# Side-chain swaps in a minibinder against a Spo0E family phosphatase

The target is an aspartyl-phosphate phosphatase Spo0E family protein from Shouchella.

Target sequence: MDVYYIRLSLAEIKLDLLSFAYQAATSGFDEIEHSGEQLTAIVKKVDQLDEVLERVIRKKEIGKIRDE

Starting binder: NKQRKLATLALEFAADFMLLFIFGMLRGISNEEIERELGEFAKESIEFIARKSGVSKKEVKRLVERIARFNFKLLVELRRKLENS

Predicted structure:
């Protein structure tokens, strides 16, 4: 379950980043309000994914220690 | 074909590059240190993309470095605006 959530979240974030970079390349940075809101939304998704990854990493390290 | 594989792998590189910058930003890492780490990622990516696409390492390097320069400048400027708002 966590693996599929992580993969879907990562795909969504990557698509958002590519769309953001495309808009910047074609339109410039002068639309500060829209660009700032868009980037903030992406950063929030990355932060949420990072929390999930941290829990997965911690769980793996505990399991690894027990198996040794 | 090689050019389709190159385009796909270059897009994945661009997305991964930007994501790694954002992770560094969230951890409060300086732009200089992030640039150093992204430089290593770009070097590894050039090798990977050349191998997978079959396109020459020289051509892949040129494309990857253009993407990296553009995206790094973009993200540094936006980081500055976010942290100063």
């Amino acid at each position: 379950m966590d693996v599929y959530y992580i993969r879907l979240s990562l795909a969504e974030i990557k698509l958002d980043l590519l769309s953001f970079a495309y808009q910047a390349a074609t339109s410039g940075f002068d639309e500060i309000e829209h660009s700032g809101e868009q980037l903030t939304a992406i950063v929030k998704k990355v932060d949420q994914l990072d929390e999930v990854l941290e829990r997965v990493i911690r769980k793996k390290e505990i399991g690894k220690i027990r198996d040794e | 074909n090689k050019q389709r594989k190159l385009a796909t792998l270059a897009l994945e590189f661009a997305a991964d590059f930007m994501l790694l910058f954002i992770f560094g930003m969230l951890r409060g890492i300086s732009n200089e240190e992030i640039e150093r780490e992204l430089g290593e990622f770009a070097k590894e990516s050039i090798e990977f993309i050349a191998r997978k696409s079959g396109v020459s390492k020289k051509e892949v390097k040129r494309l990857v470095e253009r993407i990296a320069r553009f995206n790094f400048k973009l993200l540094v400027e936006l980081r500055r605006k976010l942290e100063n708002s």

All structures and effects on binding here are computational predictions, not measurements.

## Variant 1: I22L and L78N

After I22L and L78N, the binder is predicted to hold the target far more tightly than the starting design does. On binder helix 1, L22 keeps isoleucine's contacts with target L17 and V46 and adds L39 and V43, suggesting that leucine fits this hydrophobic patch better. On helix 3, N78 still meets target L39, and binder R27 gains a salt bridge to target E54. The swaps share the credit, and this variant becomes the template, the best design so far.

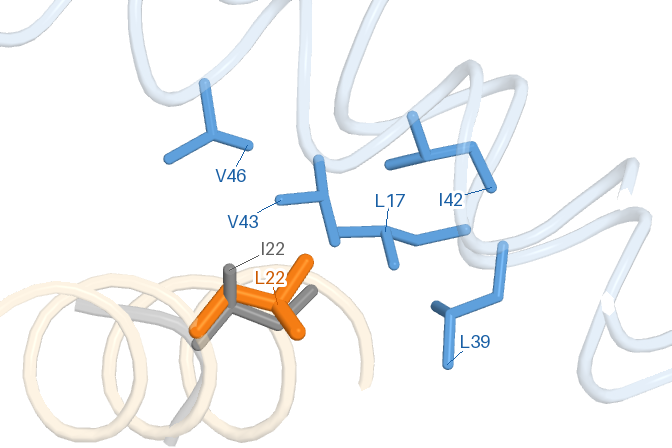
I22L near target L17, L39, V43 and V46, with the old side chain gray, the new one orange and target residues blue. Dashes in these pictures mark polar contacts in a single prediction; the description keeps to bonds found in a majority of the models.

## Variant 2: L74I and N78S

With L74I and N78S applied to helix 3, predicted binding is reduced. I74 keeps target F20 and A24 but loses A21, perhaps because isoleucine branches closer to the backbone. S78 still touches target L39, while binder R27 loses its bridge to target E54. The template stays.

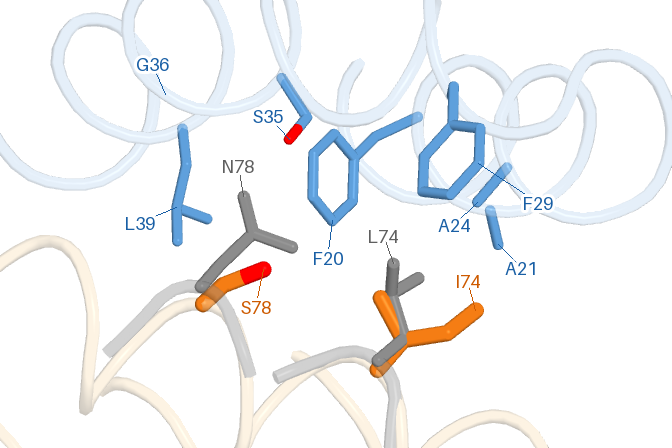
L74I and N78S near target F20, A21, A24 and L39.

## Variant 3: D16Q and L19Y

When D16Q and L19Y enter helix 1, the modelled complex is much weaker and cannot be placed reliably. Glutamine lacks the charge that pairs D16 with target K14, and tyrosine may crowd the site where L19 meets target V46. Neither swap is kept.

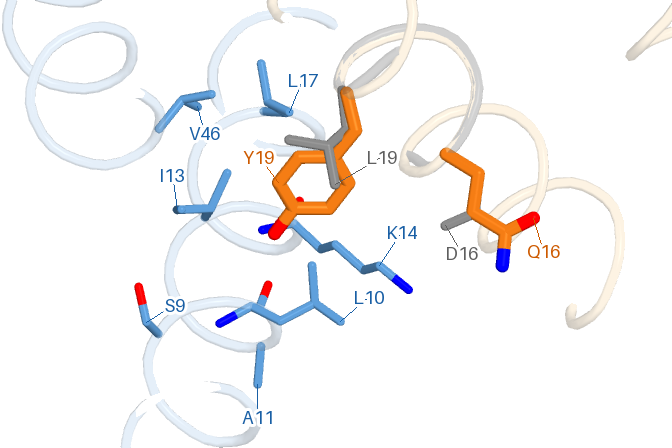
L19Y and D16Q laid onto the template's pose, near target L10, K14, L17 and V46.

## Variant 4: N71Y and V76T

Carrying N71Y and V76T on helix 3, the binder is improved in predicted binding. N71 only grazes target A21, whereas Y71 lies against F20 and A21, plausibly a good match for an aromatic ring. Position 76 has no lasting target contact before or after.

The binder also shifts: its L11 gains target A21 and Y22, its A15 trades target K14 for L17, and its M18 leaves target L18 and A21. This is the new template.

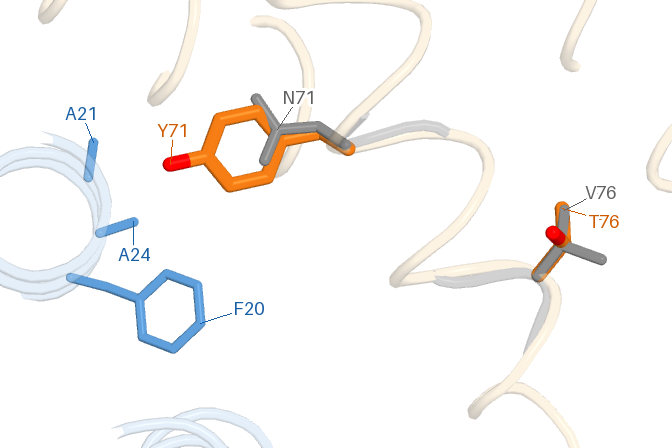
N71Y and V76T, with the old binder laid onto the new pose, near target F20, A21 and A24.

## Variant 5: A15S and F23Q

For the binder carrying A15S and F23Q, computed association is strongly disfavored relative to the template, and its position is uncertain. Both helix 1 sites turn polar: A15 rests against target L17 and L18, and F23 covers target V46, D50 and L53. Lost hydrophobic contact is a likely cost, and the pair is dropped.

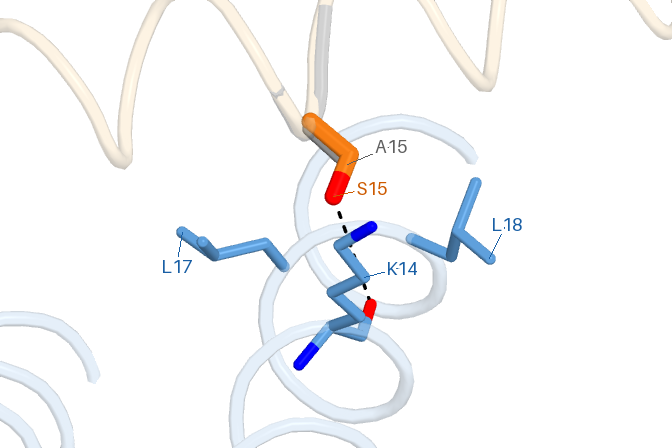
A15S near target K14, L17 and L18.

## Variant 6: E12Y and L26V

After E12Y and L26V on helix 1, the binder is expected to hold the target more tightly than the template does. Y12 settles against target L18, which E12 hardly reaches; a ring probably suits leucine better than a charge does. V26 retains target V46 and D47 and adds D50.

Binder L19 gains target L10 and K14, and binder F23 gains target L49. Binder R27 and Y71 lose target E54 and A21, respectively. Both swaps enter the template.

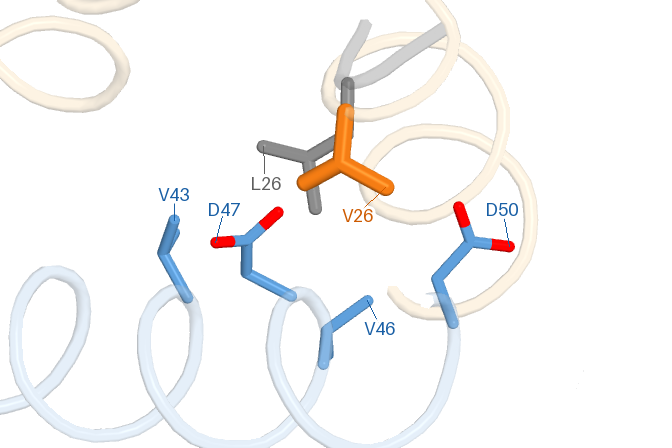
L26V near target V43, V46, D47 and D50.

## Variant 7: L11A and L22F

With L11A and L22F applied, binding is presumably much reduced, and no dependable binding mode emerges. Alanine shortens the side chain that meets target A21 and Y22, while phenylalanine may overfill L22's space against target V43 and V46. The template stands.

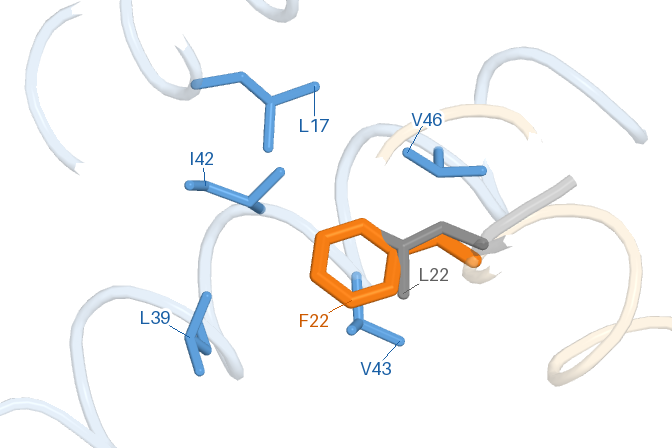
L22F near target L17, L39, V43 and V46.

## Variant 8: V26R and K52E

When V26R and K52E are introduced, the predicted complex is much weaker. R26 forms a salt bridge with target D47 but gives up valine's contacts with V46 and D50, apparently a poor trade. Position 52, on binder helix 2, makes no regular target contact either way. Both swaps are discarded.

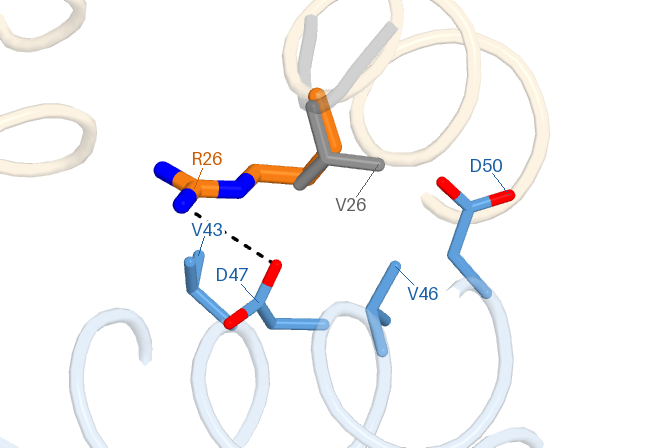
V26R near target V46, D47 and D50.

## Variant 9: V26R and L63E

Carrying V26R and L63E, the binder is impaired in predicted binding. R26 again bridges to target D47 and loses V46 and D50. Position 63 on helix 3 stays off the interface, and the contacts do not explain why the drop is milder than in variant 8. The template is retained.

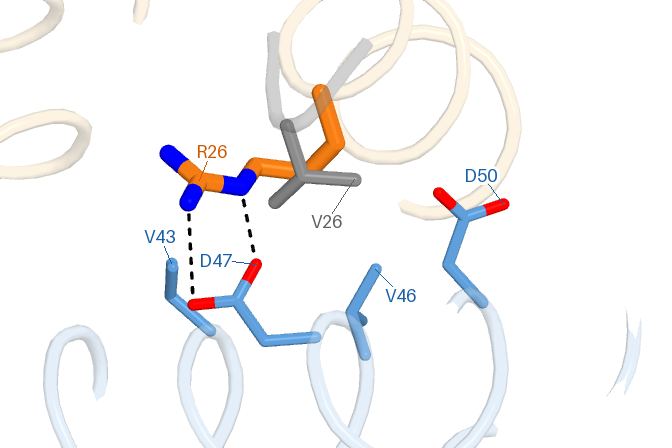
V26R beside target V43, V46, D47 and D50.

## Variant 10: Y12W and L75W

For the binder carrying Y12W and L75W, modelled association is strongly disfavored, with no trustworthy placement. In the template, Y12 meets target L18, and L75 on helix 3 meets target L39. Tryptophan may be too bulky at either site, and neither swap is kept.

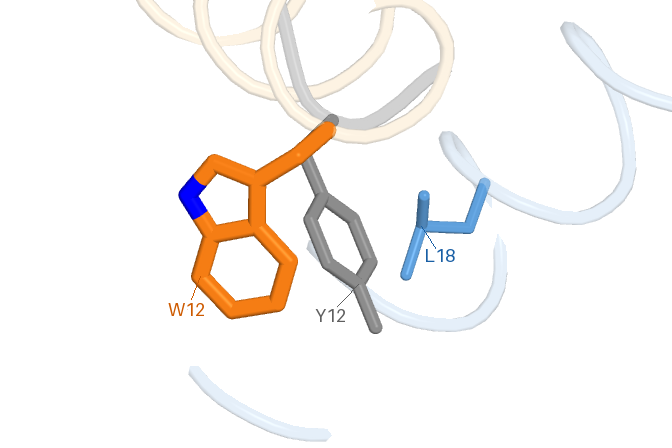
Y12W laid onto the template's pose, near target L18.

## Variant 11: D16L and F23Q

After D16L and F23Q, the binder is predicted to hold on far more loosely, in an unresolved orientation. Leucine cannot form D16's salt bridge with target K14, and glutamine removes the ring lying against target V46, L49 and D50. Either loss could be responsible. The template stays.

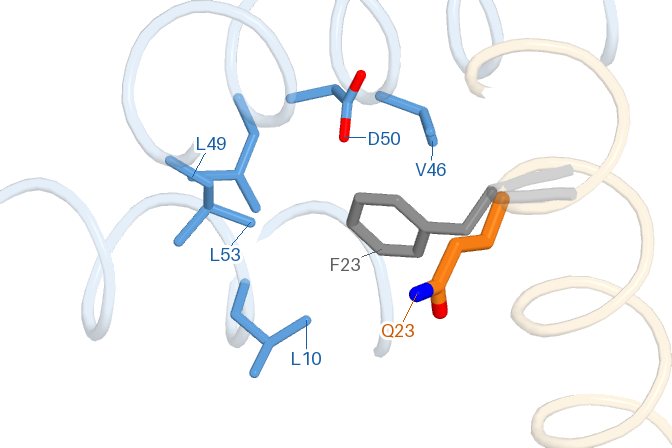
F23Q laid onto the template's pose, near target V46, L49 and D50.

## Variant 12: T8K and V26R

With T8K and V26R applied, expected binding falls sharply. Position 8 on helix 1 has no consistent target partner before or after. R26 again pairs with target D47 at the expense of V46 and D50, and binder F23 also loses D50, hinting that arginine disturbs its neighbors. The pair is dropped.

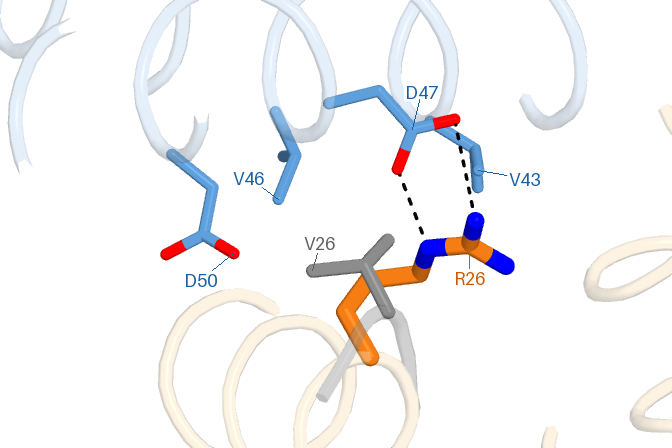
V26R among target V43, V46, D47 and D50.

## Variant 13: A15M and V26K

When A15M and V26K are introduced, the computed complex is much weaker. M15 keeps target L17 and L18 and adds K14, though its extra bulk need not mean a better fit. K26 behaves like arginine, bridging to target D47 while losing V46 and D50. The template stands.

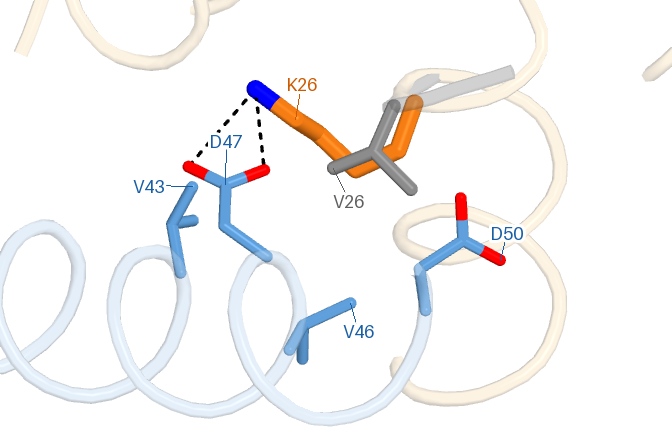
V26K near target V46, D47 and D50.

## Variant 14: L11V and L75A

Carrying L11V and L75A, the binder is severely impaired in predicted binding and cannot be docked with certainty. Both side chains shrink, possibly leaving gaps where L11 meets target A21 and Y22 and where L75 meets target L39. Both leucines stay.

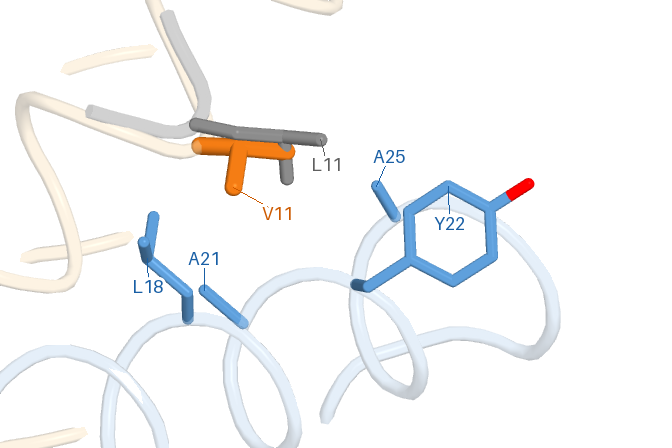
L11V near target L18, A21, Y22 and A25.

## Variant 15: L19W and V26R

For the binder carrying L19W and V26R, predicted association is strongly disfavored, and the complex is ill defined. L19 fits against target L10, K14 and L17, where tryptophan may lack room, and arginine replaces the compact valine beside target V46. Neither swap is adopted.

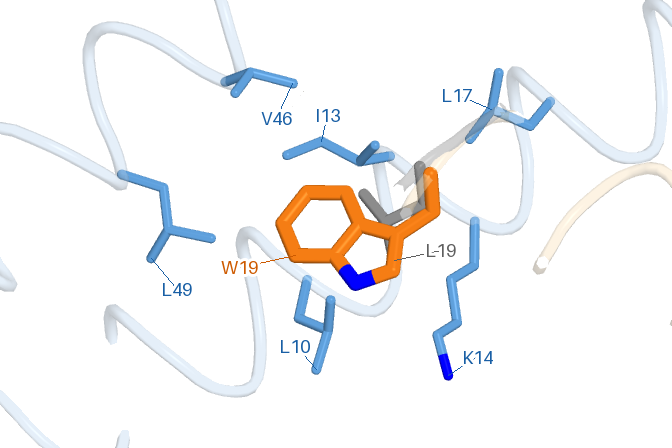
L19W near target L10, K14, L17 and V46.

## Variant 16: A15H and L74A

After A15H and L74A, the binder is expected to hold on far more loosely, with no reliable orientation. Histidine brings a polar ring to A15's spot against target L17 and L18, while alanine probably cannot cover target F20 and L39 as L74 does. The template is unchanged.

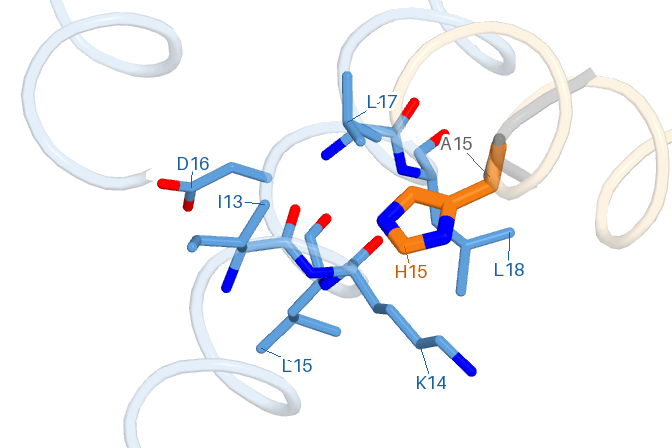
A15H laid onto the template's pose, near target K14, L17 and L18.

## Variant 17: L11I and F70L

With L11I and F70L applied, binding is presumably much reduced, and the placement is uncertain. Isoleucine alters the shape presented to target A21 and Y22, and F70L removes the helix 3 ring that meets F29 in a target loop. Both sites remain hydrophobic, so shape or aromatic contact may matter. The pair is discarded.

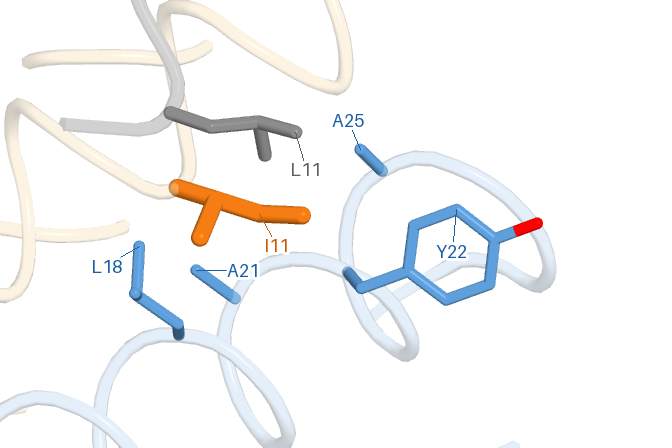
L11I beside target L18, A21, Y22 and A25.

## Variant 18: F23A and V26K

When F23A and V26K are introduced, the modelled complex is much weaker. A23 loses the ring's contacts with target V46, L49 and D50, and K26 has only a salt bridge to target D47. Binder L19 loses target L10 and K14, and binder L22 loses target V46. Binder F70 gains target A24 and I32, apparently too little to compensate. The template stays.

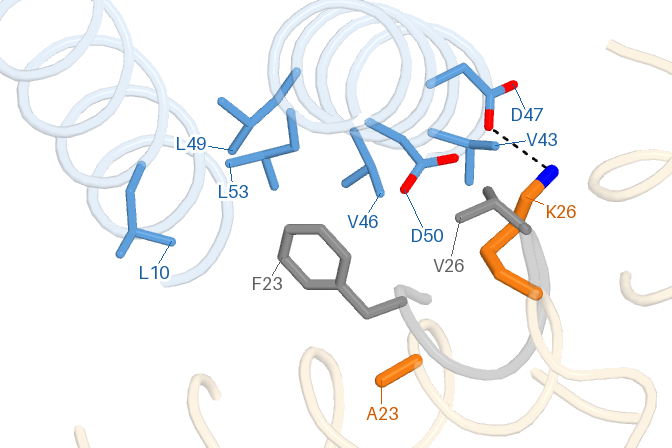
V26K and F23A near target V46, D47, L49 and D50.

## Variant 19: M18K and F70M

Carrying M18K and F70M, the binder is greatly impaired in predicted binding, with no credible arrangement on the target. Lysine puts a charge where M18 on helix 1 meets hydrophobic target L17 and F20, and methionine removes the ring beside target F29. Either could be costly, and neither is kept.

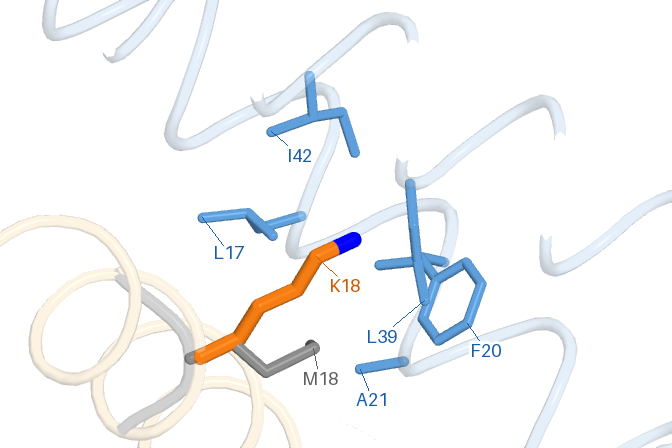
M18K laid onto the template's pose, near target L17, F20 and L39.

## Final design

The best design is variant 6, which carries E12Y, I22L, L26V, N71Y, V76T and L78N. It is predicted to bind far better than the start, through a confidently modelled interface.

Final binder: NKQRKLATLALYFAADFMLLFLFGMVRGISNEEIERELGEFAKESIEFIARKSGVSKKEVKRLVERIARFYFKLLTENRRKLENS

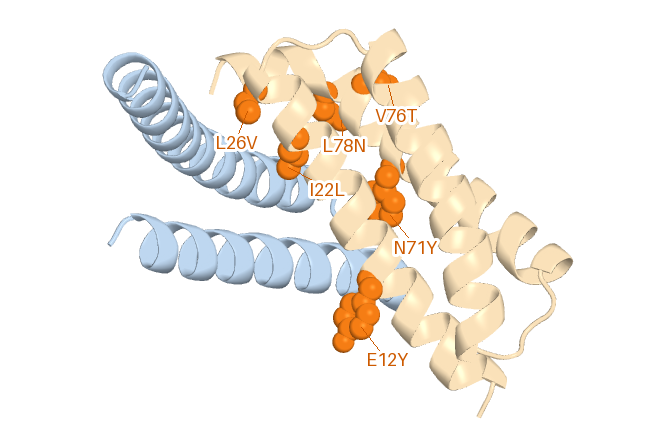
The final complex, with the target pale blue, the binder pale orange and side chains that differ from the start as orange spheres.

## What the target wants

The predictions favor a largely hydrophobic face on binder helices 1 and 3. Because swaps come in pairs, preferences at single positions are inferences.

On helix 1, they favor leucines at 11, 19 and 22, facing target A21/Y22, L10/K14/L17 and V43/V46, respectively. Small A15 and nonpolar M18 flank target L17, Y12 covers target L18, and M25 meets target V43. Aromatic F23 and compact V26 share target V46 and D50. The favored charges are binder D16 against target K14 and binder R27 against target D50.

On helix 3, they favor rings at 70 and 71 for target F29 and F20, and leucines at 74, 75 and 82 around target L39.

The predictions argue against arginine or lysine at binder position 26, despite the salt bridge to target D47. They also disfavor variants that neutralize D16, remove the ring at 23 or 70, shrink or reshape the leucines at 11, 74 and 75, replace A15, charge position 18, put tryptophan at 12 or 75, or place aromatic rings at 19 or 22.